The target was the Fe2+/Zn2+ uptake regulation protein from Campylobacterales: MKLIEQIKNSGLKATPSRVELLESLYLSNSPQSYEDIRNNFSMDKATFYRNMATFEEKGFISSIESPDKRRYYEYVDKKHAHFFCLSCGNIECLREKIFELENYQIETITVKGYCPKCIKKDEV

The starting binder was a 126-residue nanobody (VHH): QVQLVESGGGLVQAGGSLRLSCAVSGRTVDDVISGWFRQAPGKEREFVATISTSGAAALYADSVKGRFTISRDTAKNMVFLQMNSLKIEDTALYYCAVVEYSVKRPFRTPPGYDYWGQGTQVTVSS

The site centred on the target's helical residues Glu23, Tyr26 and Leu27, along with its N-terminus and the loop containing Ser28 and Asn29. The binder's CDR1 reached target Lys2 and Leu27, CDR2 lay against Glu23 and its neighbours, and CDR3 covered Tyr26 and the loop. Numbering is sequential along each chain, not by an antibody scheme.

All structures and outcomes here were computed, not measured, and real binding may differ. Each design was compared with the parent sequence, the best found up to that point.

## Design 1: position 102

Engagement of the target by the Ser102Gly variant was predicted to intensify. In CDR3, Ser102 had made no lasting contact, whereas glycine grazed target Tyr26. In CDR2, binder Ser54 also picked up target Ile4. Glycine allows backbone angles that other residues resist, which may have let the loop settle closer. The edit was kept.

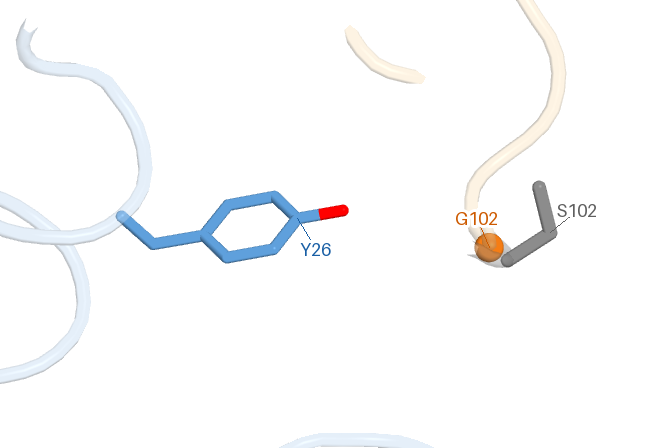
Ser102Gly beside target Tyr26, with the old side chain in gray, the new in orange and the target's residues in blue. Dashes in these pictures mark polar contacts in a single prediction; some don't hold up in repeat predictions, and the text doesn't count them.

## Design 2: positions 53 and 101

Predicted affinity for the Thr53Pro/Tyr101Phe variant went up. In CDR3, Tyr101 had rested on target Lys2 and Tyr26; phenylalanine added Leu3, a greasy neighbour suited to a ring without a hydroxyl. Pro53, like threonine, only brushed target Glu23, but may have stiffened CDR2. Binder Ser54 left Ile4 and gained a backbone hydrogen bond to Glu23, while binder Lys104 swapped a bond to the Tyr26 backbone for one to that of Leu25. Both edits were carried forward, their separate contributions unknown.

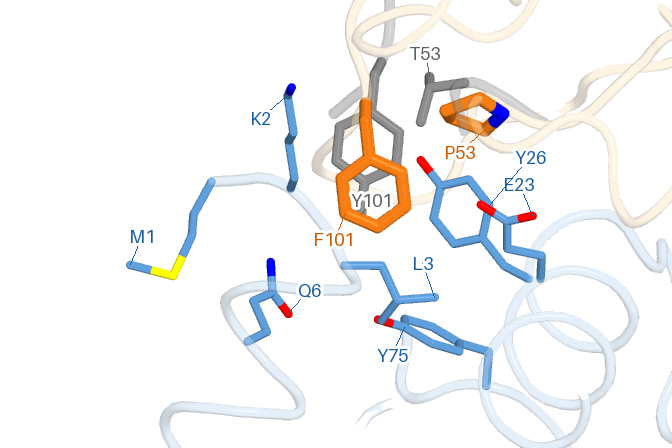
Tyr101Phe and Thr53Pro, with target residues including Leu3, Glu23 and Tyr26.

## Design 3: positions 56 and 58

Relative to the parent sequence, Ala56Arg/Ala58Thr strengthened the modelled association with the target. Both positions lie in CDR2. Ala56 had touched only target Glu20, whereas arginine stretched across Pro16, Val19 and Glu20. No salt bridge appeared, so any benefit plausibly came from packing its long side chain along the helix. Position 58 remained at the margin of target Leu27. The pair joined the parent sequence.

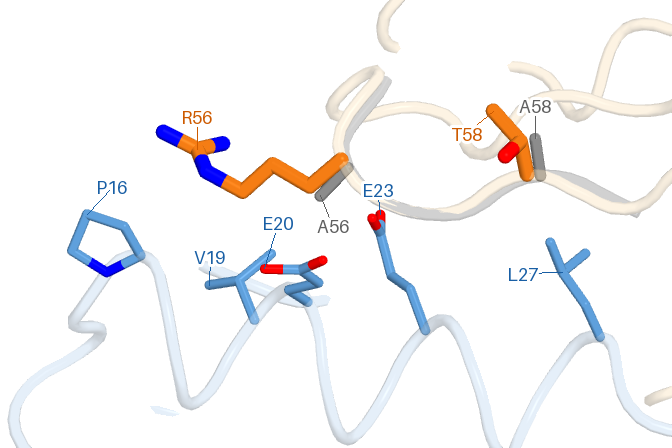
Ala56Arg and Ala58Thr, with target Pro16, Val19, Glu20, Glu23 and Leu27.

## Design 4: positions 33, 103, 106 and 109

The Ile33Val/Val103Glu/Pro106Asn/Thr109Ser variant showed a gain in computed affinity. In CDR3, two glancing contacts gave way to polar bonds: Val103 had skimmed target Tyr26, but glutamate formed a salt bridge with Lys78, and Asn106 hydrogen-bonded to target Asn29, which proline had scarcely reached. In CDR1, the shorter Val33 kept target Leu27 but gave up Tyr26. Position 109 had no stable contact either way. The new bonds offered a likely explanation, though no edit was tested alone. All four were kept.

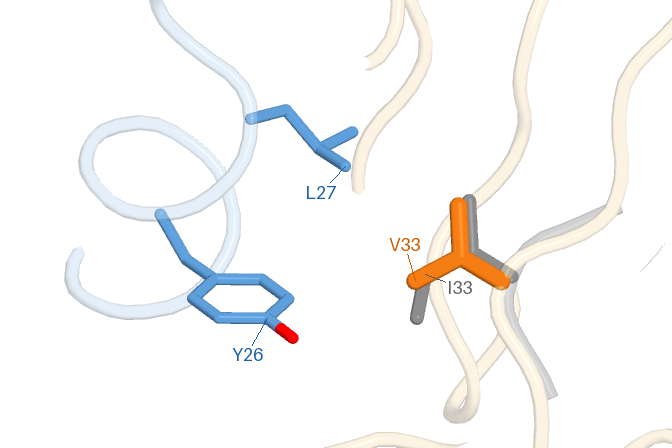
Ile33Val beside target Tyr26 and Leu27.

## Design 5: position 101

Judged against the parent sequence, Phe101Arg conferred greatly diminished predicted binding. Phenylalanine had nestled against target Leu3 and Tyr26. Arginine left both, lying against Met1 and Lys2 and hydrogen-bonding to the Met1 backbone. Binder Lys104 gained packing on Tyr26 and Tyr75 but lost its bond to Leu25. A charged side chain apparently could not replace the ring's hydrophobic contacts, and the edit was dropped.

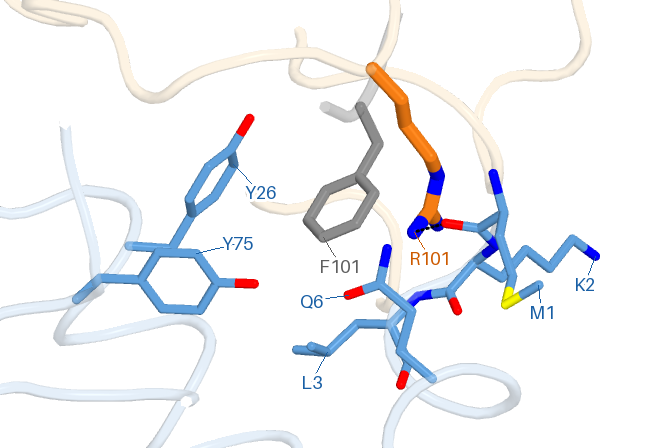
Phe101Arg, with target residues including Met1, Lys2, Leu3 and Tyr26.

## Design 6: positions 28 and 111

With Thr28Ser/Pro111Ser, the binder was predicted to be about on par with the parent sequence. Neither position, in CDR1 and CDR3 respectively, held a contact with the target before or after, consistent with the lack of effect. Neither edit was adopted.

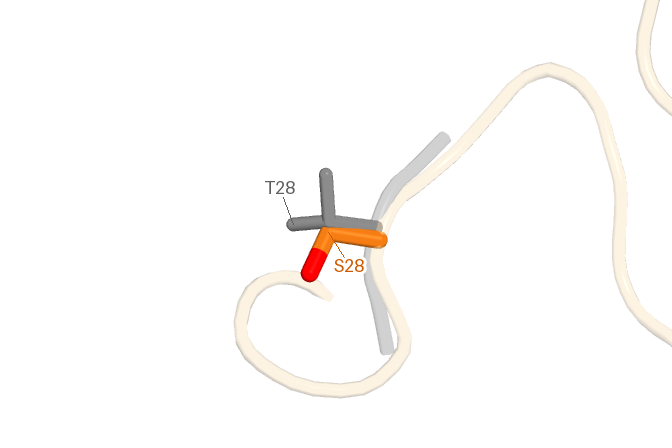
The binder's Thr28Ser edit, with no target residue near enough to draw.

## Design 7: positions 52 and 59

Engagement by the Ser52Leu/Leu59Phe variant waned sharply in the prediction. In CDR2, Ser52 had hydrogen-bonded to target Glu23; leucine pressed against Glu23, Tyr26 and Leu27 but had no hydroxyl to offer. Phe59 lost the hold that leucine had on target Leu27. Binder Arg108 gained a bond to the Leu27 backbone, but binder Val33 lost Leu27, Ser54 its backbone bond to Glu23, and Arg56 its contact with Pro16. Added bulk may have displaced CDR2. Both edits were discarded.

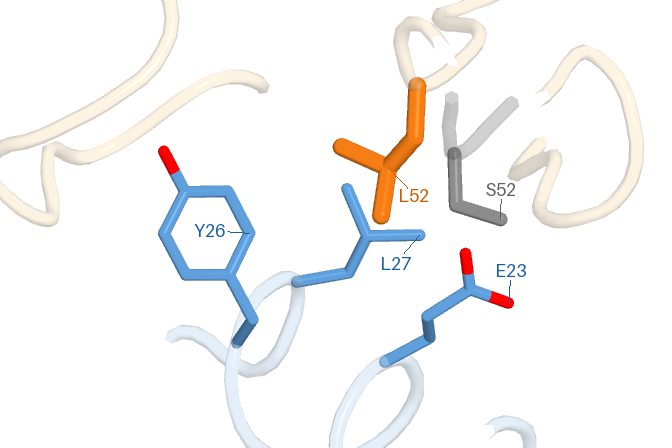
Ser52Leu, with target Glu23, Tyr26 and Leu27.

## Design 8: positions 58 and 101

Predicted affinity for the Thr58Val/Phe101Gly variant went down. Position 58 stayed peripheral to target Leu27, while glycine at 101 lost Leu3 and only grazed Tyr26. Binder Val33 and Lys104 moved against Tyr26, but the Glu103 salt bridge and the Lys104 bond to target Leu25 disappeared. Removing the ring may have unsettled CDR3, and the parent sequence stood.

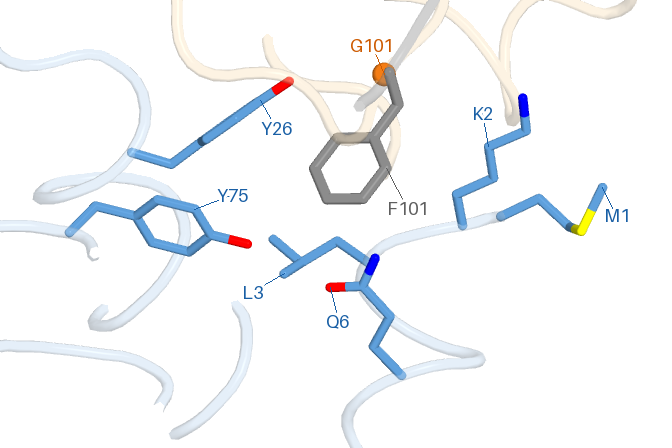
Phe101Gly, with target residues including Leu3, Tyr26 and Tyr75.

## Design 9: positions 55 and 102

Gly55Leu/Gly102Leu greatly weakened the predicted association. In the parent sequence, Gly55 of CDR2 lay at the edge of target Glu23, and Gly102 hydrogen-bonded through its backbone to Tyr26. The variant could not be placed reliably on the target, so its contacts offered no explanation. Either leucine might have crowded the interface or strained a turn. Both glycines stayed.

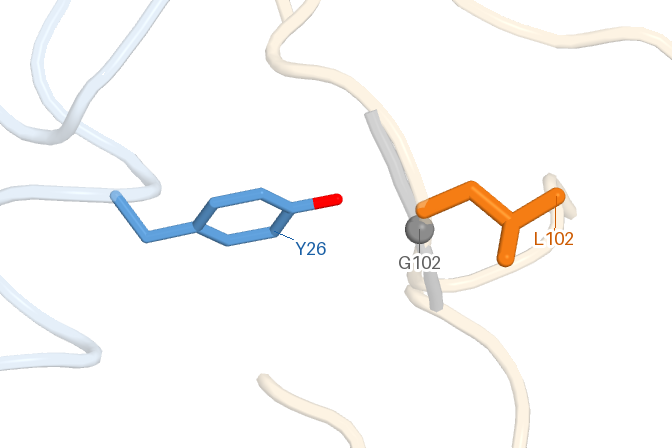
Gly102Leu beside target Tyr26.

## Design 10: position 52

The Ser52Lys variant showed a large loss in computed affinity. Lysine might seem a natural partner for target Glu23, to which serine had hydrogen-bonded, yet no dependable binding pose emerged. As with leucine, size may have been the obstacle, even with a complementary charge. Serine was retained.

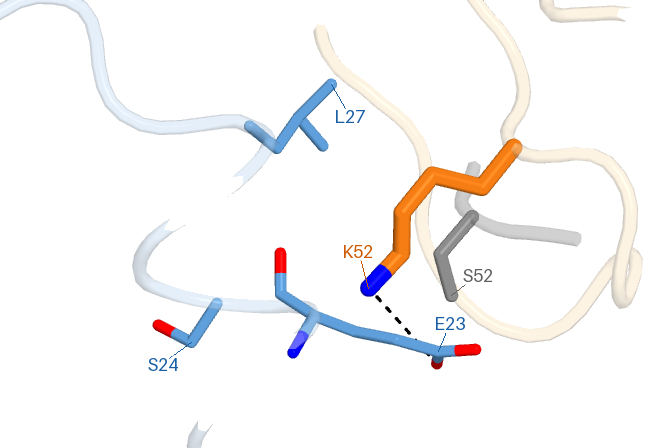
Ser52Lys, with target Glu23, Ser24 and Leu27.

## Design 11: positions 33, 56, 101 and 104

Val33Ile/Arg56Asn/Phe101Trp/Lys104Tyr conferred diminished binding in the model. Ile33 regained target Tyr26, and Trp101 spread beyond Leu3 and Tyr26 to Lys2, Glu23 and Tyr75. However, Asn56 kept only Glu20, losing Pro16 and Val19. Lys104 had hydrogen-bonded to the backbone of target Leu25, Tyr26 and Ser28; tyrosine gave up these bonds and lay against Asp77 and Arg95. The losses seemingly outweighed the broader packing, and none of the edits was kept.

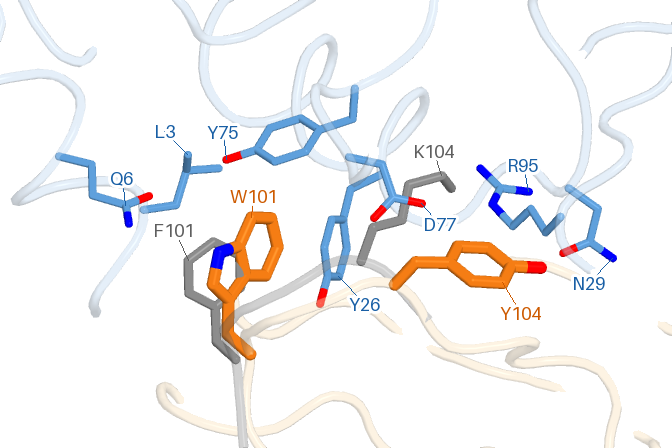
Lys104Tyr and Phe101Trp, with target residues including Leu3, Tyr26, Asp77 and Arg95.

## Design 12: position 52

Ser52Tyr was predicted to make a far poorer binder than the parent sequence. Tyrosine touched target Leu3, Glu23, Tyr26 and Leu27, but its hydrogen bond went to the Leu3 backbone instead of Glu23. Although binder Arg56 gained a salt bridge with Glu23, binder Val33, Ser54 and Arg56 lost the same contacts as in the Leu52 design. This again suggested that a large residue here disturbed its neighbours. The edit was rejected.

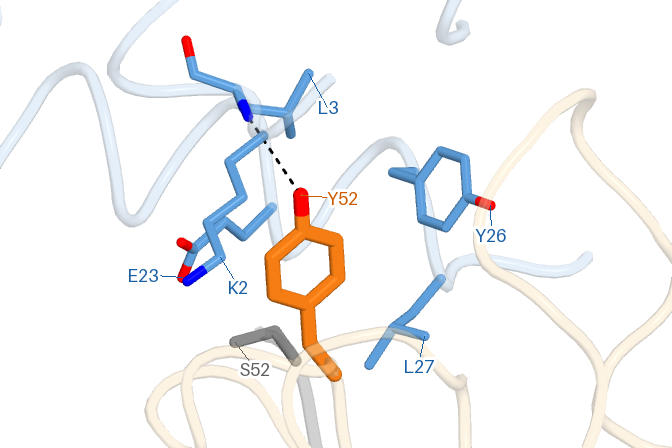
Ser52Tyr, with target Lys2, Leu3, Glu23, Tyr26 and Leu27.

## Design 13: positions 101 and 104

Modelled engagement by the Phe101Tyr/Lys104Tyr variant waned. Tyr101 preserved the packing on target Leu3 and Tyr26 and added a hydrogen bond to Tyr75. Tyr104 kept the bond to the target's Ser28 backbone and added one to Asn29, but lost those to Leu25 and Tyr26. Binder Glu103 also lost its salt bridge. Lysine's amino group may suit this cluster of backbone oxygens better, despite the like charge of target Arg95 nearby. The parent sequence was unchanged.

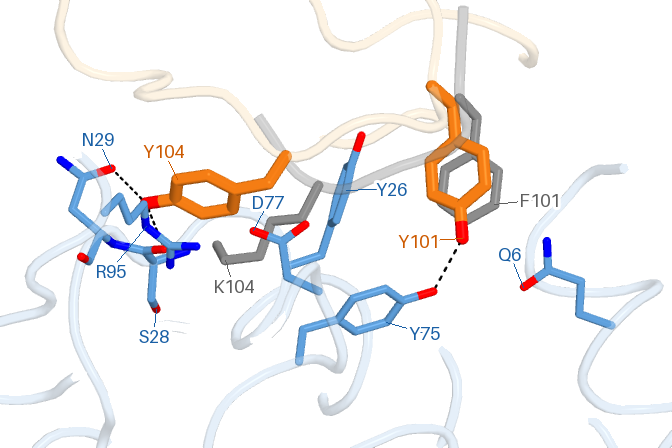
Lys104Tyr and Phe101Tyr, with target residues including Tyr26, Ser28, Asn29 and Tyr75.

## Design 14: positions 30 and 101

Predicted affinity for the Asp30Glu/Phe101Leu variant fell. In CDR1, either acid at position 30 only brushed target Lys2. Leu101 retained Leu3 and Tyr26 and added Lys2, while binder Lys104 gained Tyr75 but lost its bond to Leu25. These modest shifts did not clearly explain the result, though a flat ring may fit better than a branched chain. Neither edit was kept.

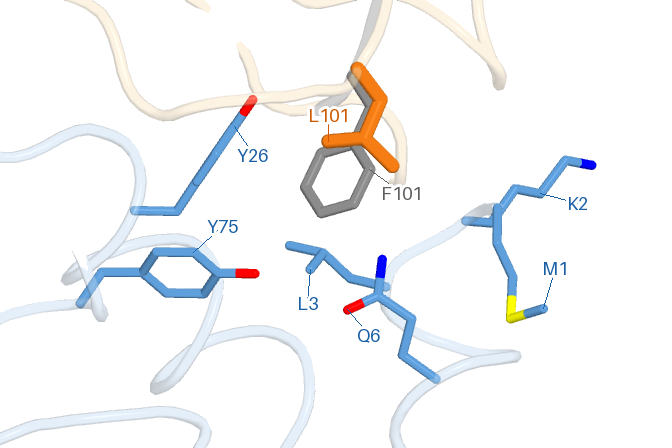
Phe101Leu, with target residues including Lys2, Leu3 and Tyr26.

## Design 15: positions 55 and 101

Relative to the parent sequence, Gly55Asp/Phe101Gly weakened the computed association. Asp55, like glycine, lay at the fringe of target Glu23, now bringing a like charge. Gly101 lost both Leu3 and Tyr26. Some new packing appeared in CDR1 and CDR2, but binder Val33 lost target Leu27, and the Glu103 salt bridge and Lys104 bond to Leu25 vanished, as in the earlier Gly101 design. The missing ring was again a plausible cause, and both edits were set aside.

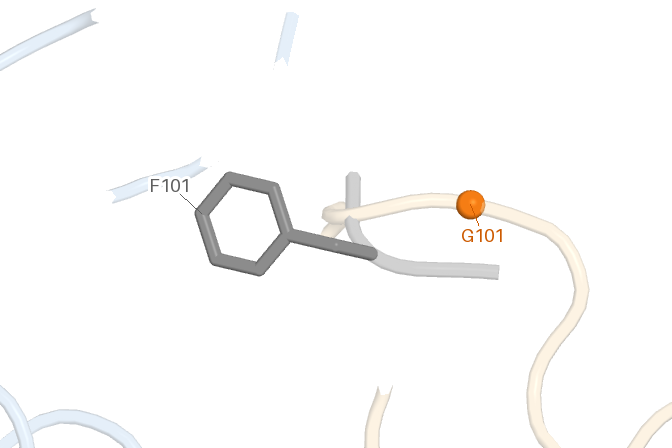
Phe101Gly, with the old binder laid onto the new pose and no target residue near enough to draw.

## What the target wanted

Design 4 was the best overall, with a confidently modelled interface and far better predicted binding than the starting nanobody. It carried Ile33Val/Thr53Pro/Ala56Arg/Ala58Thr/Tyr101Phe/Ser102Gly/Val103Glu/Pro106Asn/Thr109Ser.

Its sequence was: QVQLVESGGGLVQAGGSLRLSCAVSGRTVDDVVSGWFRQAPGKEREFVATISPSGRATLYADSVKGRFTISRDTAKNMVFLQMNSLKIEDTALYYCAVVEFGEKRNFRSPPGYDYWGQGTQVTVSS

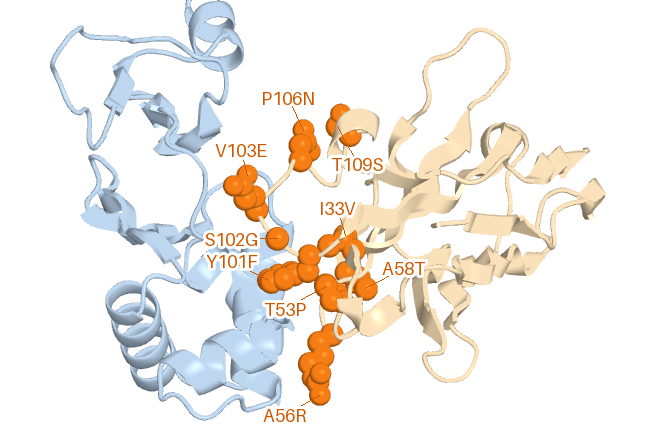
The final complex, with the target in pale blue, the binder in pale orange and side chains that differ from the start as orange spheres.

The predictions favoured a hydrophobic centre, with binder Phe101 on target Leu3 and Tyr26, Phe107 on Tyr26 and Leu27, and Val33 and Leu59 on Leu27. In CDR2, they favoured small hydroxyl-bearing residues at 52 and 54 to bond with target Glu23, and the long Arg56 along the helix. In CDR3, they favoured glycine at 102 against Tyr26, lysine at 104 for the target backbone, and polar partners for target Lys78 and Asn29 at 103 and 106, although several of these preferences rested on combined edits.

The clearest things to avoid were a large side chain at binder position 52 and arginine at 101. Designs that otherwise replaced Phe101, put tyrosine at 104 or substituted the glycines at 55 and 102 were also predicted to bind less well, even when they made new contacts.